Interviewer: A proline at the tip of a long arm slips between DNA bases in our target, the DNA-binding protein HU-beta from Gammaproteobacteria. The target sequence is: MNKAGLIDAAQQAAGLSKLQADDAVSAVFEQITNALARGESVQLLGFGSFHVKQRAARQGKNPQTGQAIHIPAKTHVTFKAGKKVRTLIEQ

The starting design, a 63-residue minibinder, is: SKETLKVLIAIAFMINQPILADAKKEFKEAEDLGDSEEMKKELKEEVEATESLLKKMSKVLNS

The predicted pose of the binder on its target:
Amino acid sequence: MNKAGLIDAAQQAAGLSKLQADDAVSAVFEQITNALARGESVQLLGFGSFHVKQRAARQGKNPQTGQAIHIPAKTHVTFKAGKKVRTLIEQ
Amino acid sequence: SKETLKVLIAIAFMINQPILADAKKEFKEAEDLGDSEEMKKELKEEVEATESLLKKMSKVLNS
């Protein structure tokens, strides 16, 4: 599914014009992605949550030479599906 | 309602696509940089979990 399909589904579900559905879908997407970009988790009660976590800096090793390699810290995001979503997508 | 939940699933699907891409990149970097076996396993499990989630979401969105 792409953005156009999502806008169509929102239009049908809420009885909106295409322009209103586009604005609403775009706003939800932008607010979620902006919060994640700020390092903020997003909780959508009854649906699931996006979690922002830090993965620590550590040492790796070149498999051919055995030399130590620095692996920098990175921020990553995960999604945890809530019960309603799990029920729907698993049967 | 099912239609409202389906819209939310579609938004989550779209946001999780770059999350999957980043997880795959991080796993490849872990391989290339000789990260520990424990970390490589954890990263691979994260990739597989995200792939499974997206596949299940896609099935609902296409039904």

What do we have to go on?

Designer: Every structure and binding effect here is computed, with no experimental measurement behind it. Each variant is built on the reference, the best design so far, and compared with it.

Interviewer: What does M39D do in the binder's second helix?

Designer: M39 has no assignable contacts, because the starting design has no reliable placement on the target. The change is predicted to impair binding. The position stays uncertain, so contacts offer no explanation.

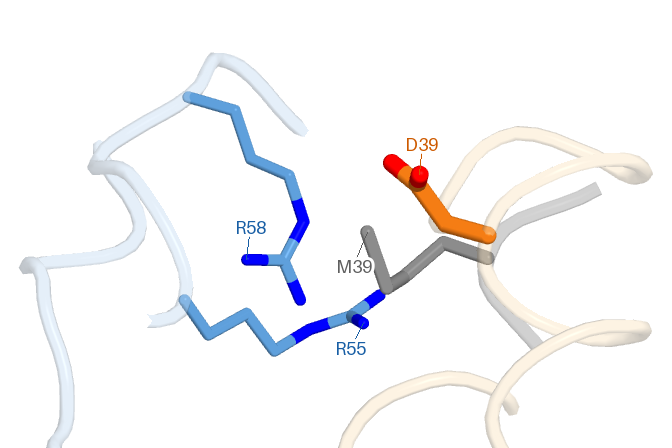
M39D near target R55 and R58, with the old side chain gray, the new one orange and target residues blue. Here and below, any dashes link polar atoms that lie close in one sampled model; the text goes by what most predictions agree on, which may be fewer bonds.

Interviewer: How about E3I, L5E and L33P together, in the first helix?

Designer: These residues also lack known partners. Predicted affinity is lower, and placement remains unresolved. Proline can disrupt a helix, but any of the three could be responsible.

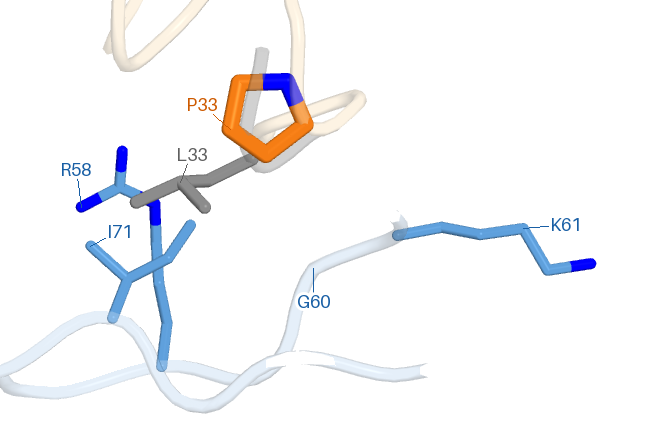
L33P near target R58, G60, K61 and I71, with the old binder laid onto the new pose.

Interviewer: And K56Y, in the second helix?

Designer: K56 has no dependable contacts either. Predicted affinity is essentially unchanged, the binder is still unplaced, and the starting design remains the reference.

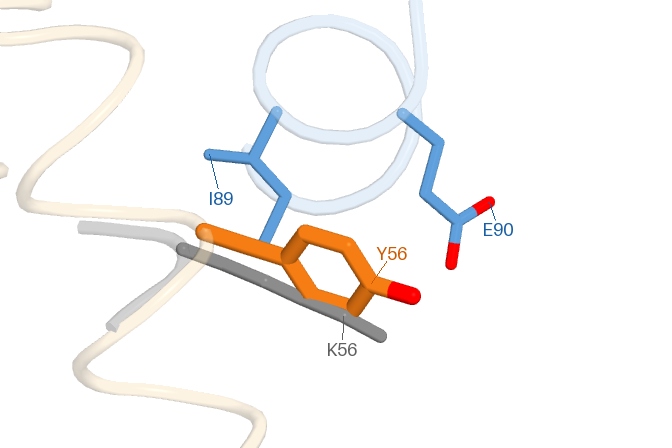
K56Y near target I89 and E90.

Interviewer: E26D shortens an acidic side chain in the first helix. What follows?

Designer: E26 has no established partner. The predicted effect is positive, and this variant becomes the reference. The binder now has a credible pose, with D26 forming salt bridges to target R55 and K74 and packing against the latter. The shorter side chain may hold its charge where both can reach it.

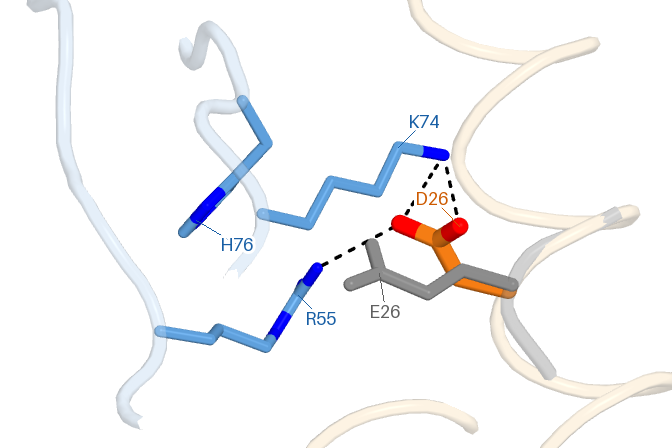
E26D with target R55, K74 and H76.

Interviewer: What about A10Q, G34S and M57L?

Designer: A10 rests against target M1 and L6, and M57 against target F79. G34, in the binder's loop, makes a backbone hydrogen bond with target K61. Together they are predicted to impair binding, and the pose becomes uncertain. Crowding at position 10 or a less flexible loop is plausible, but the effects cannot be separated.

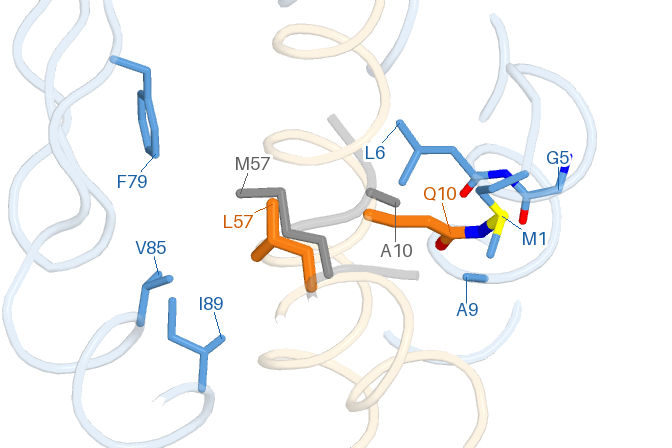
A10Q and M57L among target M1, L6, F79 and I89.

Interviewer: Suppose the first helix takes I11V and I19P.

Designer: I11 lies against target L6 and F29, and I19 against target F50 and V77. Predicted affinity is lower, with no trustworthy placement. Both changes trim hydrophobic side chains, and proline may also bend the helix.

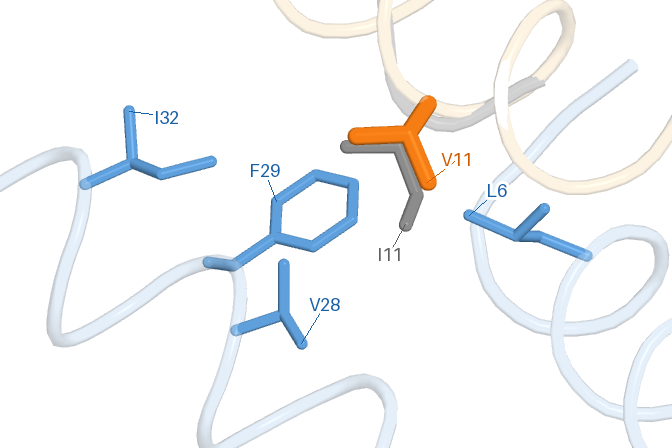
I11V with target L6, V28, F29 and I32.

Interviewer: What happens with I9Y?

Designer: I9, in the first helix, touches target V85 and L88. The predicted effect is strongly negative, and the binder loses its defined position. A bulky ring with a polar tip may not fit this hydrophobic patch.

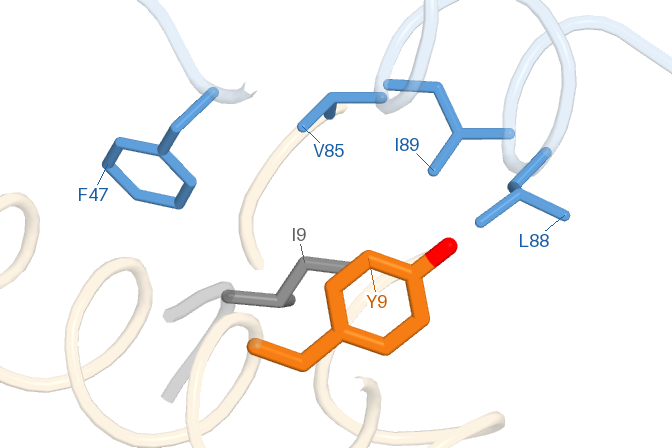
I9Y with target F47, V85, L88 and I89.

Interviewer: And I9E, replacing that same contact?

Designer: It is predicted to impair binding, though less severely, and again leaves no clear pose. Burying a charge is costly, so both results suggest the site prefers a nonpolar side chain of moderate size.

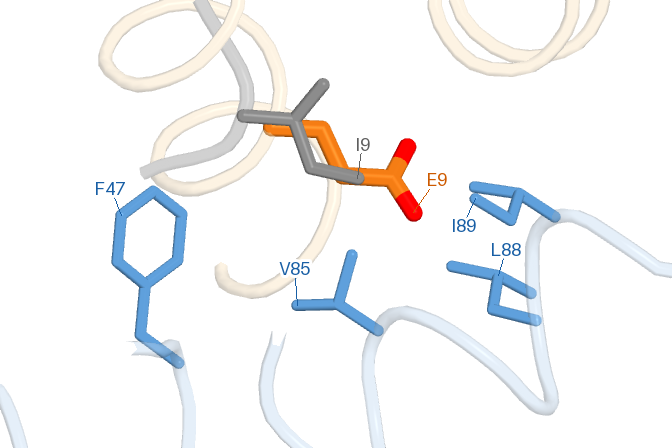
I9E with target F47, V85, L88 and I89.

Interviewer: P18M is also in the first helix. How does it fare?

Designer: P18 has no consistent contact with the target. Predicted affinity is much higher, making this the reference. M18 packs against target F29, while binder L5 and I9 gain target F47, and binder I15 gains target T33. Methionine adds hydrophobic surface, and removing proline probably lets the helix sit better along its length.

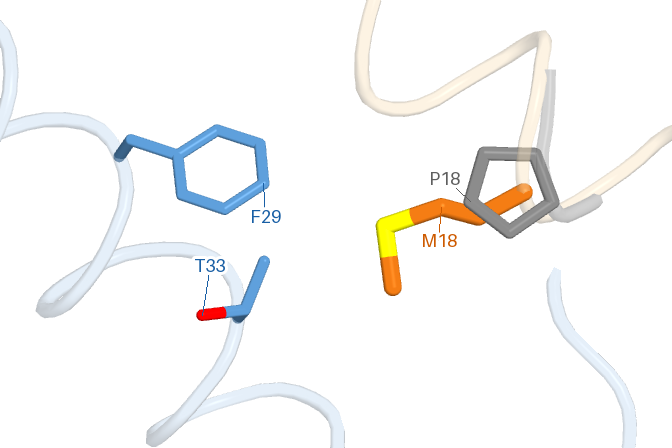
P18M with target F29 and T33.

Interviewer: What does V7A do?

Designer: V7, in the same helix, nestles against target L6, A9 and A10. The predicted effect is negative. Alanine only grazes L6 and seems too small to cover that patch.

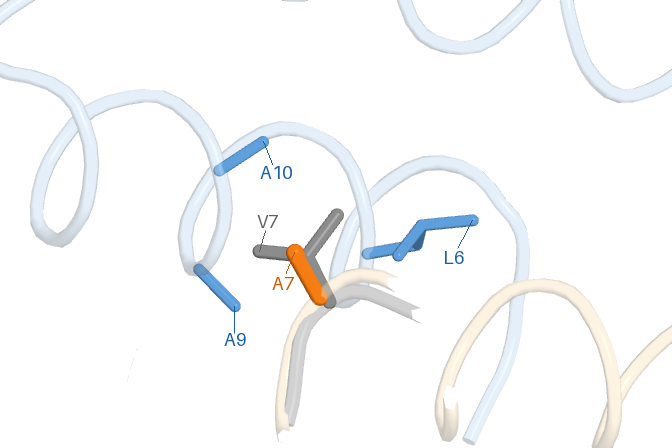
V7A with target L6, A9 and A10.

Interviewer: Take L5M and L33K, at opposite ends of that helix.

Designer: L5 meets target F47, K84 and L88. L33 lies on target I69 and I71, its backbone hydrogen-bonded to target K61. The pair is predicted to improve binding and is carried forward. Both positions keep their partners, and binder M14 gains target L6. With contacts so similar, the cause is unclear, and neither change earns the credit alone.

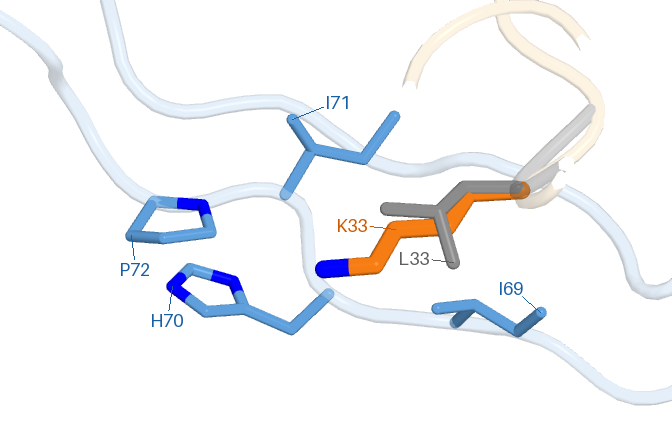
L33K with target I69, H70, I71 and P72.

Interviewer: What if K33L is combined with V60Q?

Designer: K33 has the contacts just described, and V60, in the second helix, touches target L88 and I89. Predicted affinity is lower. L33 keeps the same partners, while Q60 retains only I89. A polar amide may suit that patch poorly, but the reversion could also contribute.

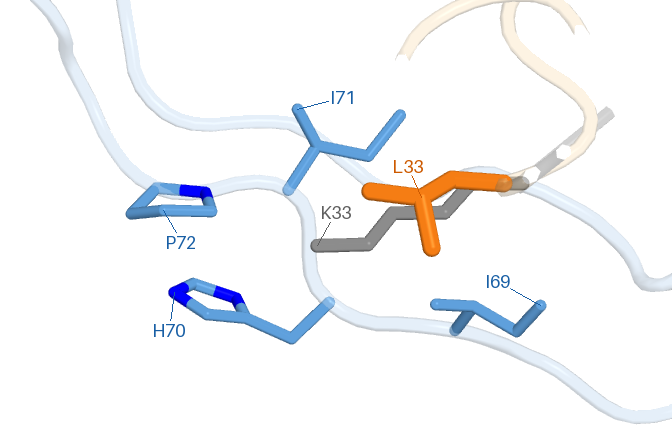
K33L with target I69, H70, I71 and P72.

Interviewer: E42K reverses a charge in the second helix. Does that matter?

Designer: E42 only brushes target R55. The predicted effect is neutral, so the reference stays. K42 puts a positive charge near R55, and binder M14 loses target L6. Perhaps the exposed lysine is mobile enough to limit repulsion.

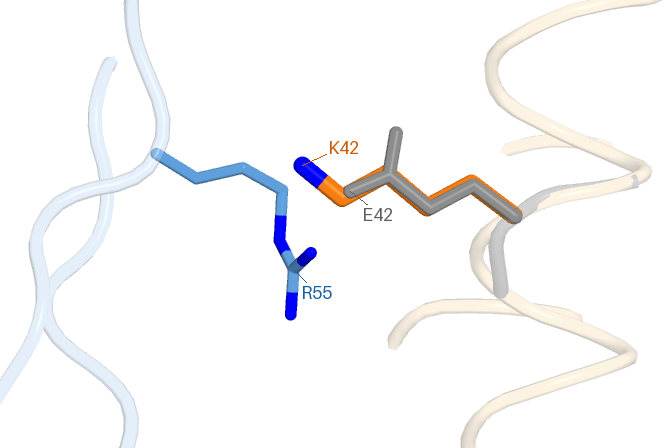
E42K beside target R55.

Interviewer: And D26E together with K33L?

Designer: D26 bridges target R55 and K74, while K33 sits on target I69 and I71. This variant is predicted to impair binding. L33 preserves its contacts, but E26 pairs only with R55. Binder D22 also loses its salt bridge to target K74, which pairs with binder E29 instead, and binder M39 gains target R55. The longer acid may disturb this network, though K33L again clouds the attribution.

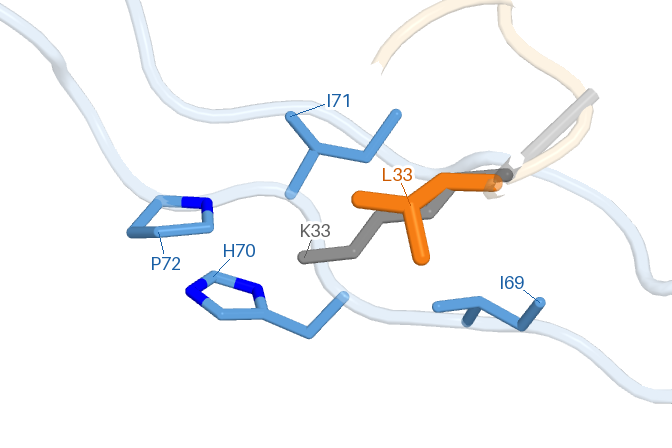
K33L beside target I69, H70, I71 and P72.

Interviewer: What about V7K?

Designer: V7 covers target L6, A9 and A10. Predicted affinity is far lower. K7 keeps L6 and A9 but loses A10, and binder E3 leaves target A13. New contacts, from binder A10 to target M1 and binder A12 to target F79, apparently cannot compensate. Alongside V7A, this suggests the patch needs nonpolar bulk and tolerates charge poorly.

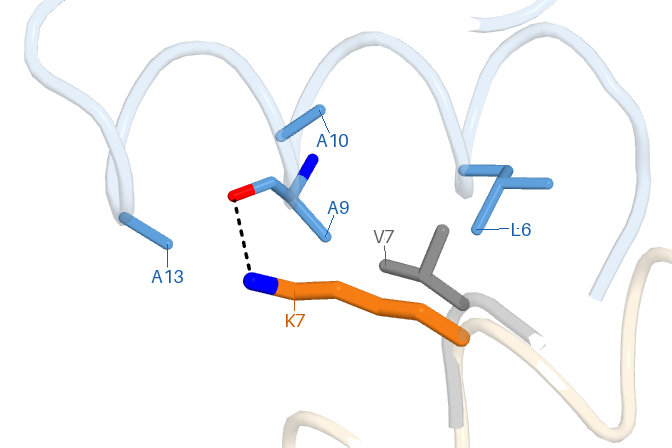
V7K with target L6, A9, A10 and A13.

Interviewer: D22N swaps an acid for an amide in the first helix. What is the result?

Designer: D22 forms a salt bridge with target K74. The predicted effect is negative. N22 has no lasting contact, although binder E29 picks up K74 and binder M39 meets target R55. Since the shapes are similar, the missing charge is the likely reason.

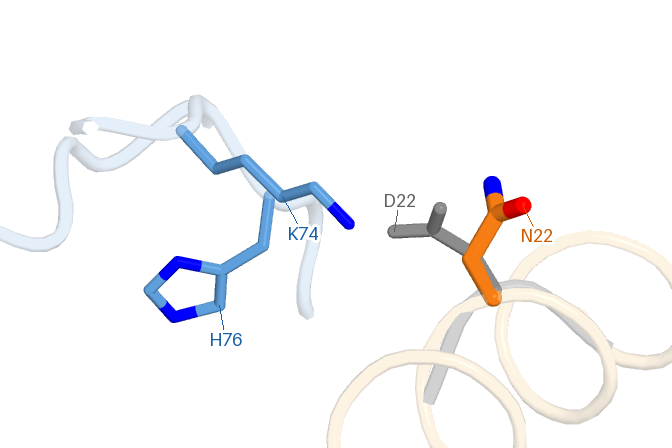
D22N with target K74 and H76.

Interviewer: How do E3K, A10G and E42K fare together?

Designer: E3 touches target A13, binder A10 touches target L6, and E42 skims target R55. The combination is predicted to improve binding and becomes the reference. K3 keeps A13, G10 lightly touches target M1 and L6, and K42 sits near the like-charged R55. Binder M14 loses target L6. E42K alone is neutral, which points toward the other changes or their combination, but the contacts don't explain the gain.

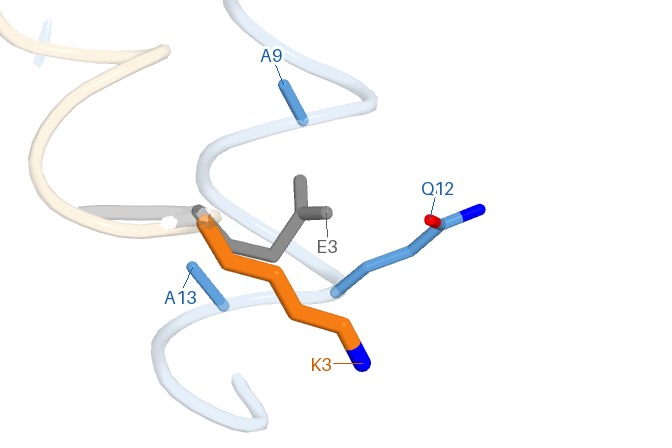
E3K with target A9, Q12 and A13.

Interviewer: Which design is best overall?

Designer: That one, carrying E3K, L5M, A10G, P18M, E26D, L33K and E42K. Its predicted affinity is far higher than the starting design's, and its interface is modelled with confidence. Its sequence is: SKKTMKVLIGIAFMINQMILADAKKDFKEAEDKGDSEEMKKKLKEEVEATESLLKKMSKVLNS

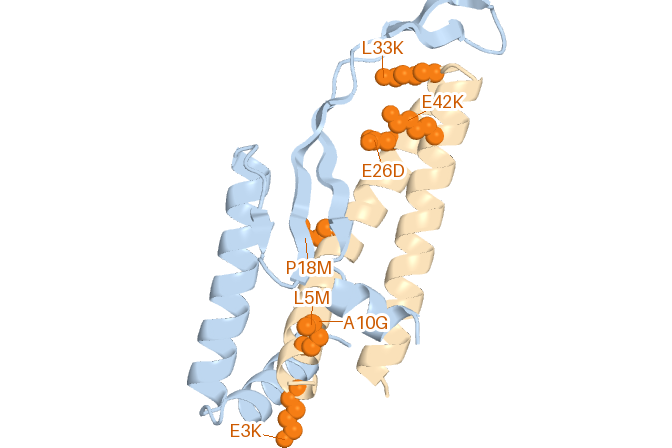
The final complex, with the target pale blue, the binder pale orange and side chains that differ from the start as orange spheres.

Interviewer: So what does this target want from a binder?

Designer: The predictions favor an unbroken helix with a long hydrophobic face. Binder M5, L8, I9 and A12 gather around target F47, V7 and I11 cover target L6, and M14, I15 and M18 meet target F29. Position 7 does best with valine, position 9 with isoleucine and position 18 with methionine. From the second helix, L53 and M57 lie on target F79, and V60 on target I89.

Further along, they favor short acids at binder positions 22 and 26, facing target K74 and R55. In the model, binder D35 and E46 add salt bridges to target R58 and R55, and the backbone at binder positions 33 and 34 bonds to target K61. The things to avoid are proline within the binding helix, charge or a poor size match at positions 7 and 9, and loss of the negative charge at position 22.